# Mutating a minibinder against an N-acetyltransferase

An exposed β-strand poses a particular chemical problem: a partner must satisfy its backbone hydrogen bonds while accommodating both charged and nonpolar side chains. The site on this target, a predicted N-acetyltransferase from Eubacteriales, combined a lysine-rich strand with a neighbouring helical surface.

Target sequence: MIFEGDGFYVDLIGDDDFGEITSVYNSNKGFLARHIGKCIVTEDWVKSEVDCMRKLHFSYCKIVESSTGKLAGIIEFKIEKETYLSLLMLNSEYKSKGCGIEVYKAFEKYAKERGSLCIRIDVVAGYNDKVYSFWRRNGFMEFKNAKLKWGKKILPAVIMKKSLL

Starting 90-residue minibinder: MSDDDEFSGYTISKVEIGASPGGVRVTLTPAEDDDDDDDDDIILIFDPDGAPLALRFTRAVEAAIAASPDGSVSYSEVEELLEEVERAAQ

Predicted complex (target, then binder):
Amino acid sequence: MIFEGDGFYVDLIGDDDFGEITSVYNSNKGFLARHIGKCIVTEDWVKSEVDCMRKLHFSYCKIVESSTGKLAGIIEFKIEKETYLSLLMLNSEYKSKGCGIEVYKAFEKYAKERGSLCIRIDVVAGYNDKVYSFWRRNGFMEFKNAKLKWGKKILPAVIMKKSLL
Amino acid sequence: MSDDDEFSGYTISKVEIGASPGGVRVTLTPAEDDDDDDDDDIILIFDPDGAPLALRFTRAVEAAIAASPDGSVSYSEVEELLEEVERAAQ
């Protein structure tokens, strides 16, 4: 267990988790289309993602609902003076229950305890106003405009940061 | 030269590699002394299968920046480096 909040805990993934993790991605079809360019992902794809994150020294973690033991989501990050929160994704079953903000608050506390001075995220501009509003409500501010490029496809994005000082 | 003229004229002074949702991102930071208004960062997205390519590409761009007399390289040179690394991986 790495950190916990009210009704959930966050821990490193184990070999038995890949099926449930795959289900989390596949319950988020809009995200897959927009950020990954796929309709569906496989367990093999997830294993490649985890392998990639480990090589980059990112933590790839599960979010587990304590009462049921069910995998409610995934969170990917690298703790440094400027912590990068690269993914916070809940299974669609857990959306709209306030789980996302509670997980983020627990993560922020954890990052601050580990010596982080700020947290960075990247948001695709114009993708989903609710996503942008979520991060604004959590105190993230626009830092710099960016463009995301996949081959010839270009999407506007914004780098957002929150000071922990 | 890329078909996406949007980055024409950019010069790149910094490259960083990091995680992306579902893969790897390589962030290219425009040079500060560019005469254009604040140029956007360029974030190239690679899926997990492309992570070794992204790492080699990042190292190639780092080396090119380090070898440059003014500490920057044009975006067209960066695109040529990506094509070179892609060909070498075949």
């Amino acid at each position: 267990m790495i950190f916990e909040g009210d009704g959930f805990y966050v821990d490193l993934i184990g070999d038995d988790d890949f099926g449930e993790i795959t289900s989390v991605y596949n319950s988020n079809k809009g995200f897959l289309a927009r950020h990954i360019g796929k309709c569906i992902v496989t367990e093999d794809w997830v294993k490649s993602e985890v392998d990639c994150m480990r090589k980059l020294h990112f933590s790839y973690c599960k979010i587990v609902e304590s009462s049921t033991g069910k995998l409610a989501g995934i969170i990917e990050f690298k703790i440094e003076k400027e912590t990068y929160l690269s993914l916070l994704m809940l299974n669609s079953e857990y959306k709209s229950k306030g789980c996302g903000i509670e997980v983020y608050k627990a993560f922020e506390k954890y990052a601050k305890e580990r010596g982080s001075l700020c947290i960075r995220i990247d948001v695709v501009a114009g993708y989903n106003d609710k996503v942008y509003s979520f991060w604004r409500r959590n105190g993230f501010m626009e830092f710099k405009n960016a463009k995301l490029k996949w081959g010839k496809k270009i999407l506007p994005a914004v780098i957002m940061k929150k000071s922990l000082l | 030269m890329s078909d996406d003229d949007e980055f024409s004229g950019y010069t790149i002074s910094k490259v960083e590699i990091g995680a992306s949702p579902g893969g790897v991102r390589v962030t290219l930071t425009p040079a500060e002394d560019d005469d254009d208004d604040d140029d956007d960062d360029i974030i190239l997205i690679f899926d997990p299968d492309g992570a070794p390519l992204a790492l080699r590409f990042t190292r190639a761009v780092e080396a090119a920046i380090a070898a440059s007399p003014d500490g920057s390289v044009s975006y067209s040179e960066v695109e040529e480096l990506l094509e070179e690394v892609e060909r070498a991986a075949q």

Every structure and binding outcome here was computed, and none was measured.

In the starting model, the binder's third strand paired with the target's backbone at Asn145, Lys147 and Lys149. Its first two strands and their connecting loop reached the target's helix around Glu49 and Met53. Each variant was built from, and compared with, the best design so far, called the incumbent. All mutations were in the binder.

## L44E

Leu44, in the third strand, packed against the target's Lys149. The predicted effect of L44E was to reduce binding, and the incumbent stayed. No reliable pose emerged. Although glutamate can pair with lysine, this position may need nonpolar surface against the lysine's hydrocarbon stem.

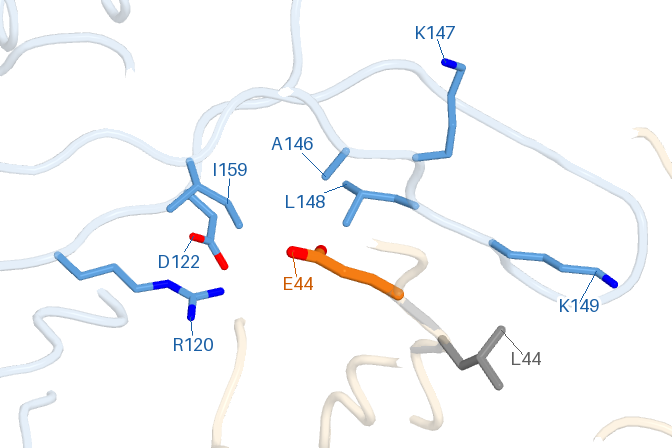
L44E overlaid on the incumbent's pose near target Lys147 to Lys149, with the old side chain gray, the new one orange and target residues blue. Only one of the repeated predictions is pictured each time, with dashes for its possible hydrogen bonds; some don't hold up in repeat predictions, and the text doesn't count them.

## V24A/D41E/I43D

Val24, in the second strand, contacted the target's Cys52 and Leu56. In the pairing strand, Asp41 formed a salt bridge with target Lys144, and Ile43 lay against target Ala146 and Leu148. Predicted recognition was poorer, and the variant, which could not be placed confidently, was dropped. Burying a charge at position 43 was a plausible cause, though it was not tested separately.

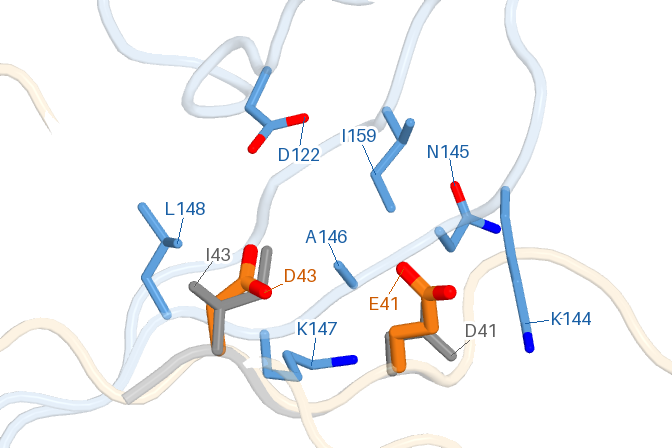
I43D and D41E overlaid on the incumbent's pose near target Lys144, Ala146 and Leu148.

## P30A

Pro30, in the second strand, grazed the target's Lys144. Modelled engagement intensified, making P30A the incumbent. Alanine was equally peripheral, but binder Glu32 gained a salt bridge to that lysine, while binder Asp41 lost its packing on target Ala146. Removing proline's ring may have relaxed the strand.

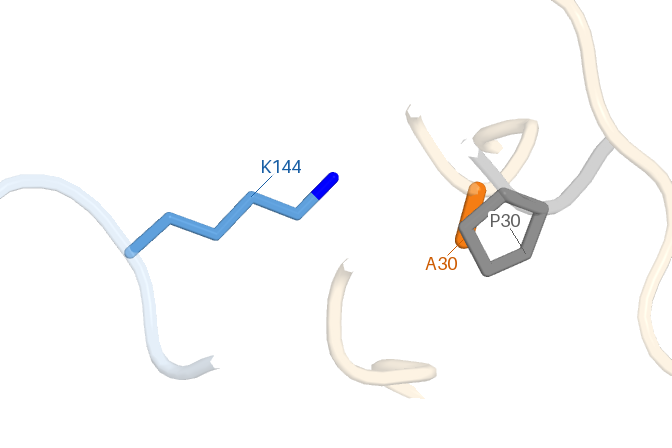
P30A beside target Lys144.

## G23K/A51V

Gly23, in the second strand, made a backbone hydrogen bond to the target's Glu49; Ala51, in the first helix, brushed target Cys52. By prediction, this variant may well bind as tightly as the incumbent, which was retained. Lys23 hydrogen-bonded to the backbone of target His35 and lay on target Trp150, while Val51 packed against Cys52. Loss of the Gly23 bond and the Glu32 salt bridge perhaps offset these gains.

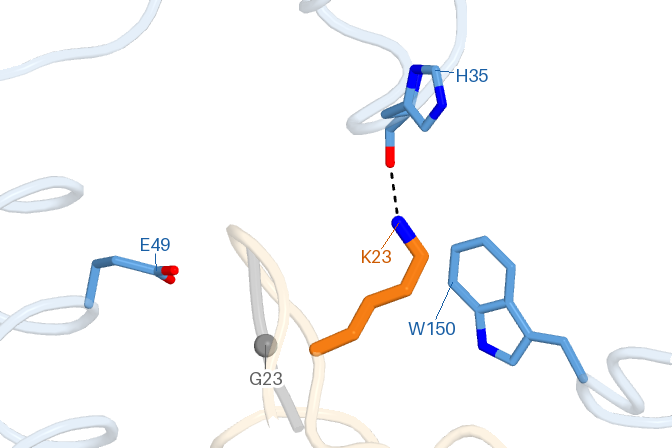
G23K among target His35, Glu49 and Trp150.

## A19G

Ala19, in the first strand, rested on the target's Met53 and Phe58. A19G was predicted to bind more tightly and became the incumbent. Glycine only skimmed those residues and target Tyr84 and Ser86, and binder Glu32 lost its salt bridge. The contacts did not explain the gain.

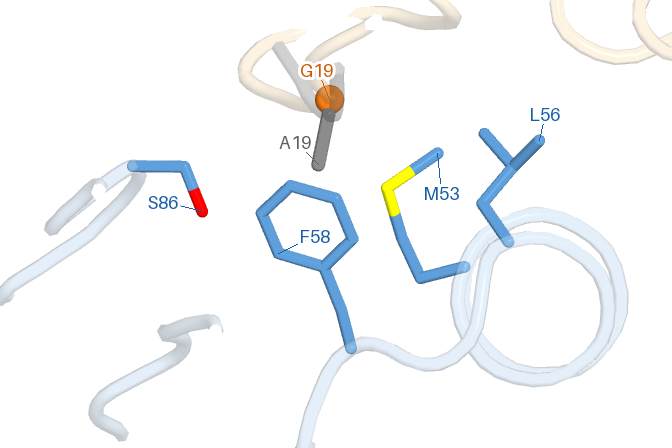
A19G near target Met53, Leu56, Phe58 and Ser86.

## D3S/P48R

Asp3, in the N-terminal loop, had no steady contact. Pro48, in the loop after the third strand, lightly touched the target's Ser48, Glu49 and Cys52. Together, the mutations greatly weakened predicted affinity and were discarded. No dependable pose was obtained. Position 48, being at the interface, was the likelier source, perhaps because its surroundings in this design did not accommodate arginine.

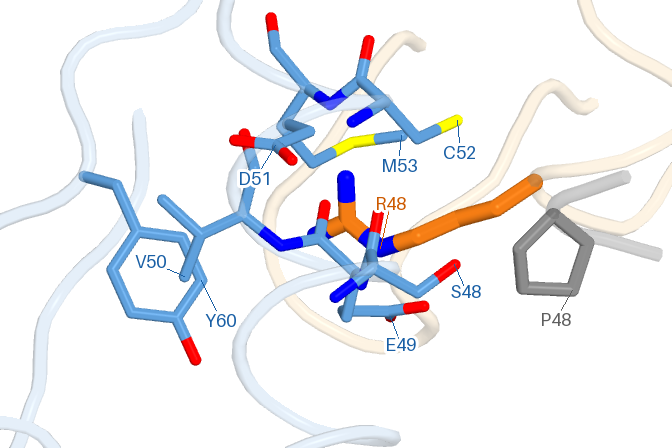
P48R overlaid on the incumbent's pose near target Ser48, Glu49 and Cys52.

## G19I/G22Y/I43D

Gly19 sat loosely by the target's Met53 and Phe58, the backbone of loop residue Gly22 bonded to target Glu49, and Ile43 packed against target Ala146, Leu148 and Ile159. The computed effect was a sharp reduction in binding, with no trustworthy pose, so the incumbent stood. Aspartate again faced a largely nonpolar patch, but branching at position 19 or lost glycine flexibility at 22 could also have contributed.

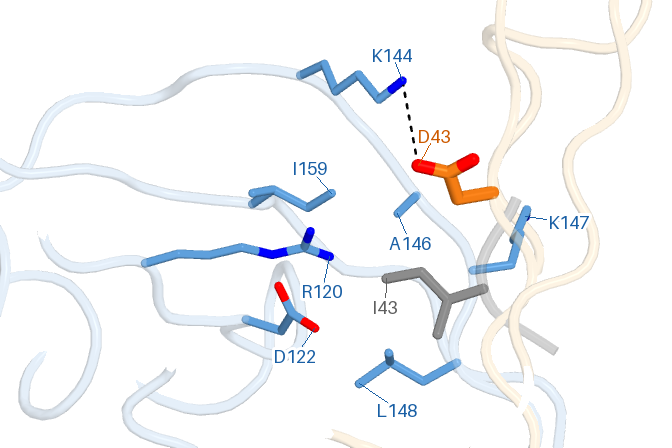
I43D near target Ala146, Leu148 and Ile159.

## I43L/P48R

Ile43 occupied the same patch, and Pro48 bordered the target's helix near Glu49. Predicted recognition was far poorer; the variant lacked a convincing pose and was set aside. Because leucine is a conservative replacement, suspicion fell on Arg48, shared with D3S/P48R, though neither variant isolated it.

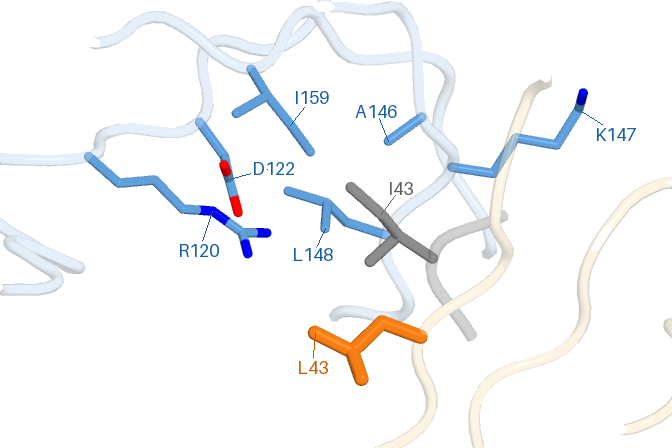
I43L near target Asp122, Ala146, Leu148 and Ile159.

## I43L/L44W

These adjacent strand residues pointed opposite ways, Ile43 toward the target's Ala146 and Leu148, and Leu44 toward its Lys149. Engagement intensified in the model, and this variant became the incumbent.

Leu43 preserved the backbone pairing and packed against target Asp122 and Ala146. Trp44 lay on Lys149, where a broad ring plausibly suited the lysine's stem and charge. Binder Arg25 gained a hydrogen bond to target Tyr84, and binder Pro21 reached target Ser86. Meanwhile, target Arg120 lost its bonds to binder Glu16 and Thr27 and lay close to the like-charged Arg25. Neither mutation could be credited individually.

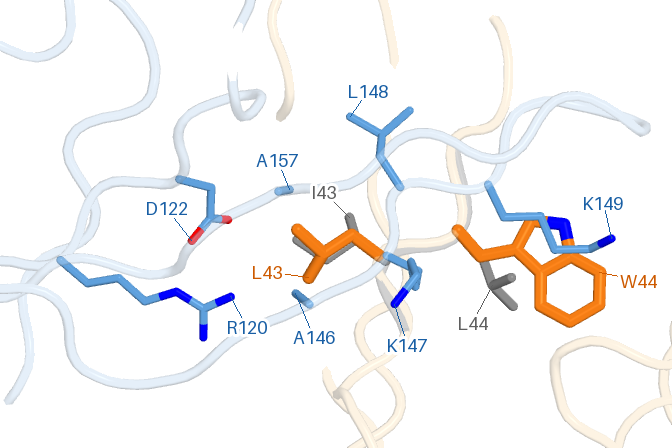
I43L and L44W near target Asp122, Ala146 and Lys149.

## D3S

Asp3 still had no steady partner. Taken alone, D3S may well bind as tightly as the incumbent, according to the prediction, and it was not adopted. Ser3 touched the target's Lys152 and Ile154, but contacts from a presumably mobile tail seemed to matter little. This further implicated Arg48 in D3S/P48R, albeit on a different background.

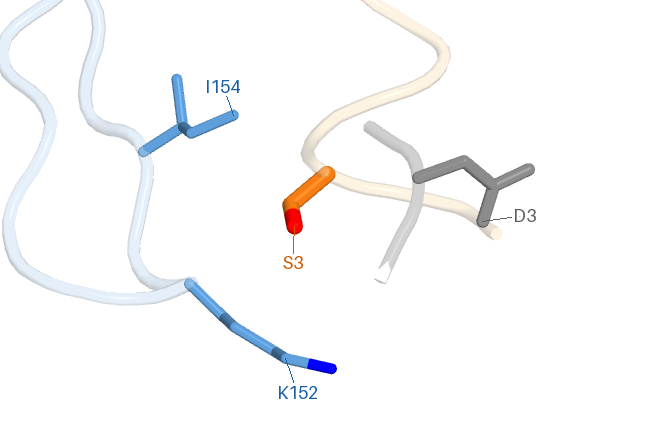
D3S near target Lys152 and Ile154, with the old binder overlaid on the new pose.

## S20A/R25L/E32P

Ser20, in the first strand, grazed the target's Glu49 and Met53, and loop residue Glu32 had no steady contact. Arg25, in the second strand, bonded to target Tyr84 and Asp122. The variant was predicted to bind much like the incumbent, which remained.

Ala20 and Pro32 added no contacts. Leu25 gave up the polar bonds but still packed on Tyr84, and binder Thr27 regained its hydrogen bond to target Arg120. Relief of the repulsion between arginines may have balanced the lost salt bridge.

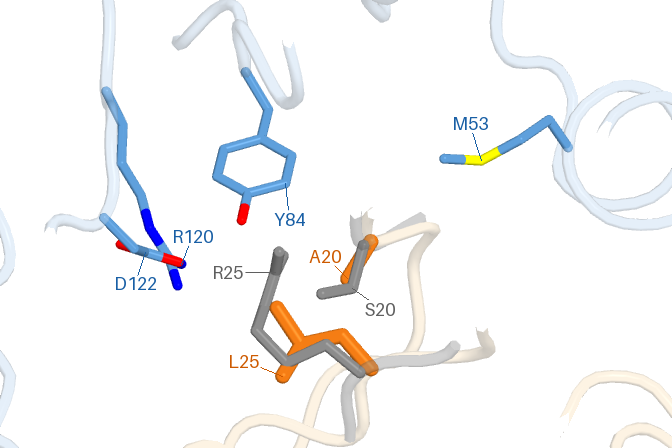
R25L and S20A with target Met53, Tyr84, Arg120 and Asp122.

## T27F/A30V

In the second strand, Thr27 lightly touched the target's Arg120, and Ala30 its Lys144. The pair weakened computed affinity and was not kept. Phe27 packed on target Tyr84 and Arg120, while Val30 remained marginal. The added packing brought no net benefit, and the contacts offered no clear reason.

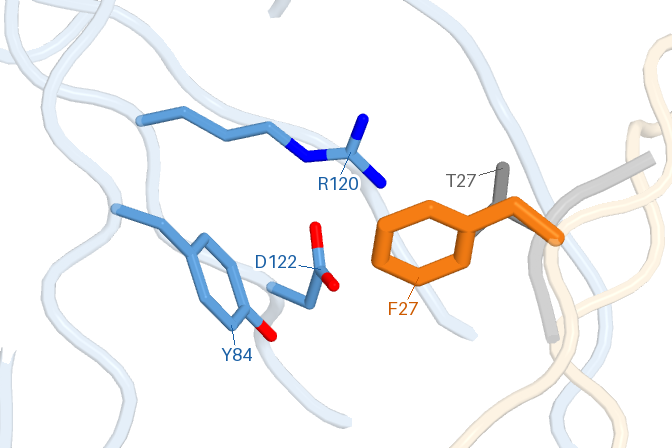
T27F near target Tyr84, Arg120 and Asp122.

## G19A/W44Y/R56E

Gly19 skimmed the target's Met53 and Phe58, Trp44 covered target Lys149, and Arg56, in the first helix, had no steady contact. The predicted effect was reduced binding, so the incumbent held.

Ala19 packed on Met53 and Phe58, Tyr44 stayed on Lys149, and Glu56 found no partner. Binder Tyr75 and Glu79 gained bonds to Lys149, but binder Leu43 lost target Ala146, and binder Pro21 lost target Ser86. The result agreed with the earlier preference for glycine over alanine, although the other mutations may have shared the cost.

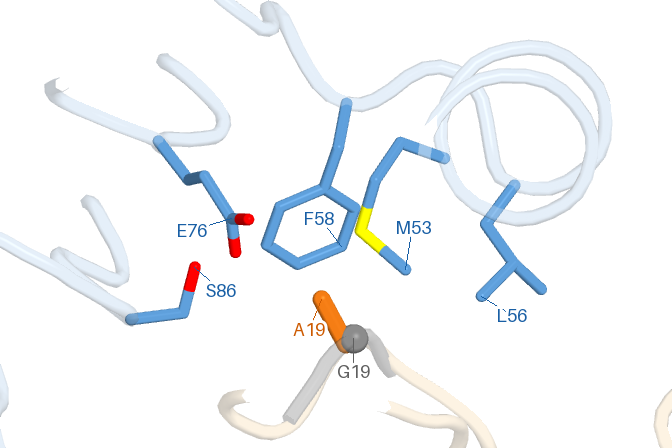
G19A near target Met53, Leu56, Phe58 and Ser86.

## D4V/F7W

In the N-terminal loop, Asp4 made no steady contact, while Phe7 packed against the target's Lys147 and Ile154. Modelled recognition was poorer, and the variant was dropped. Val4 remained free, and Trp7 kept only Lys147. Binder Glu6 lost both its salt bridge to Lys147 and its packing on Ile154, suggesting that the larger ring had displaced the loop.

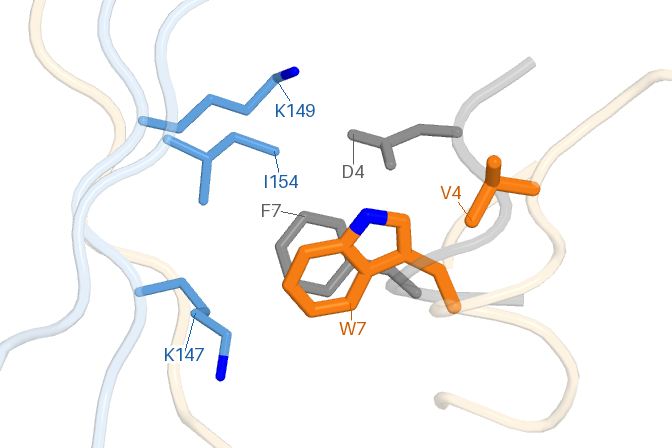
F7W and D4V with target Lys147, Lys149 and Ile154.

## D41Y

Asp41 formed a salt bridge with the target's Lys144 and backbone bonds with its Asn145 and Lys147. Predicted engagement waned, leaving the incumbent in place. Tyr41 still packed on target Lys144 and Ile159, but the salt bridge and the Asn145 bond disappeared, as did the packing of binder Asp40. A small acid probably held this end of the paired strands better.

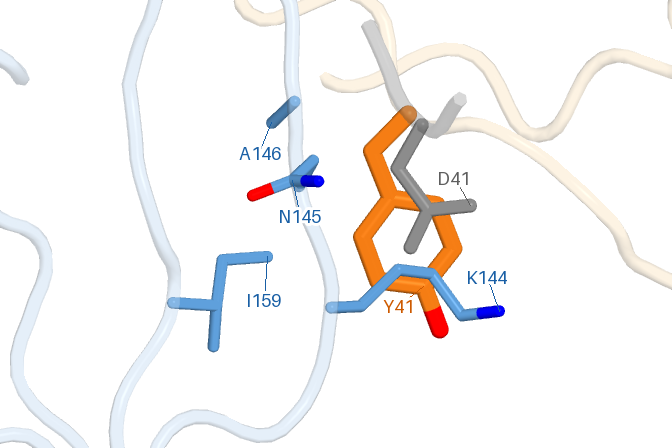
D41Y among target Lys144, Asn145, Ala146 and Ile159.

## R25W

Arg25 bridged the target's Tyr84 and Asp122, close to its Arg120. On its own, R25W may well bind far less tightly than the incumbent, the prediction indicated, and it was discarded. Trp25 packed on Asp122 without a salt bridge and lost Tyr84; binder Pro21 also left target Ser86. Since a Leu25 variant had been tolerated, rigid bulk was a likelier explanation than lost charge alone.

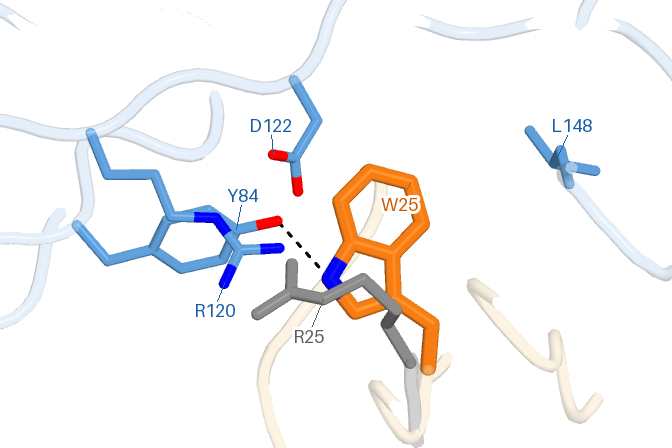
R25W among target Tyr84, Arg120, Asp122 and Leu148.

## F7Y/L43Y

Phe7 lay against the target's Lys147 and Ile154, and Leu43 against its Asp122 and Ala146. The variant was predicted to bind much more loosely, gave no reliable pose and was not retained. Tyrosine may have been too large for position 43, though a contribution from Tyr7 could not be excluded.

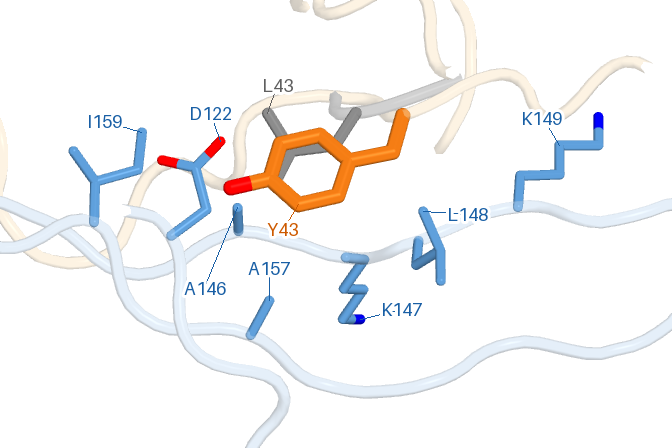
L43Y near target Asp122, Ala146, Leu148 and Ile159.

## G19H/P48R/P52D

Gly19 lightly touched the target's Met53 and Phe58, and Pro48 its Ser48, Glu49 and Cys52. Binder Pro52, in the first helix, had no steady contact. The combination improved predicted affinity and became the incumbent.

His19 hydrogen-bonded to target Glu49 and packed on Met53 and Phe58. Arg48 formed a salt bridge with the same glutamate and lay along target Trp45, Ser48 and Cys52. Binder Pro21 exchanged target Ser86 for Ile36, and binder Gly23 lost its bond to Glu49. Asp52 found no target partner. Arg48 had appeared in much poorer variants, so its fit probably depended on His19, Asp52 or the intervening mutations.

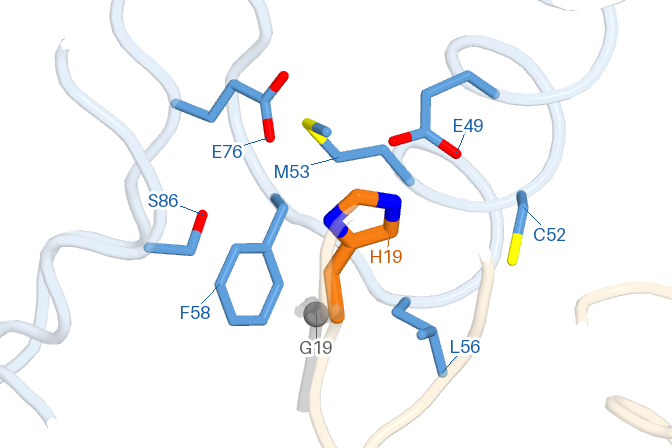
G19H among target Glu49, Met53, Leu56 and Phe58.

## What the target wants from a binder

The best design was A19H/P30A/I43L/L44W/P48R/P52D relative to the start. Its predicted binding was far better, and its interface was modelled with confidence.

Final sequence: MSDDDEFSGYTISKVEIGHSPGGVRVTLTAAEDDDDDDDDDILWIFDRDGADLALRFTRAVEAAIAASPDGSVSYSEVEELLEEVERAAQ

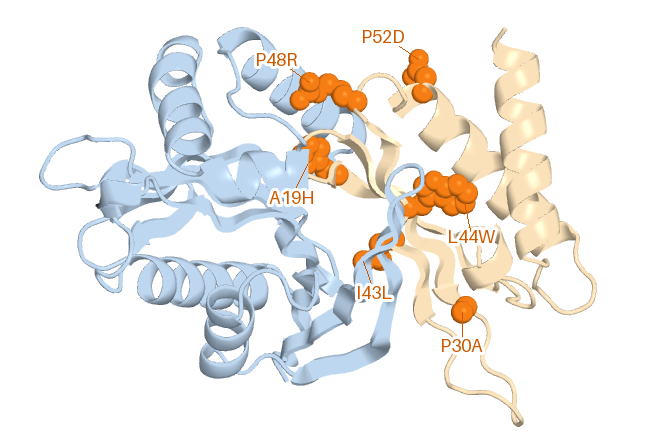
The final complex, with the target pale blue, the binder pale orange and side chains that differ from the start as orange spheres.

The predictions favored a binder whose residues 41, 43 and 45 paired with the target's backbone from Asn145 to Lys149. Along that binder strand, they favored aspartate at 41 for target Lys144, leucine or isoleucine at 43, and a large nonpolar residue such as tryptophan at 44 over target Lys149. Binder Glu6, Phe7 and Asp40 gathered around target Lys147, and binder Ile45 covered target Leu148 and Trp150.

At the helical surface, the best model placed binder His19 and Arg48 around target Glu49, an arrangement seen only together with binder Asp52. Binder Ile17, Pro21 and Val24 supplied nonpolar packing nearby. Arginine suited binder position 25, with leucine tolerated in combination, and alanine was preferred to proline at 30.

The clearest binder substitutions to avoid, each tested singly, were tryptophan at 25, tyrosine at 41 and glutamate at 44. Less directly, the predictions disfavored aspartate or tyrosine at 43, larger aromatics at 7, and arginine at 48 without its accompanying changes.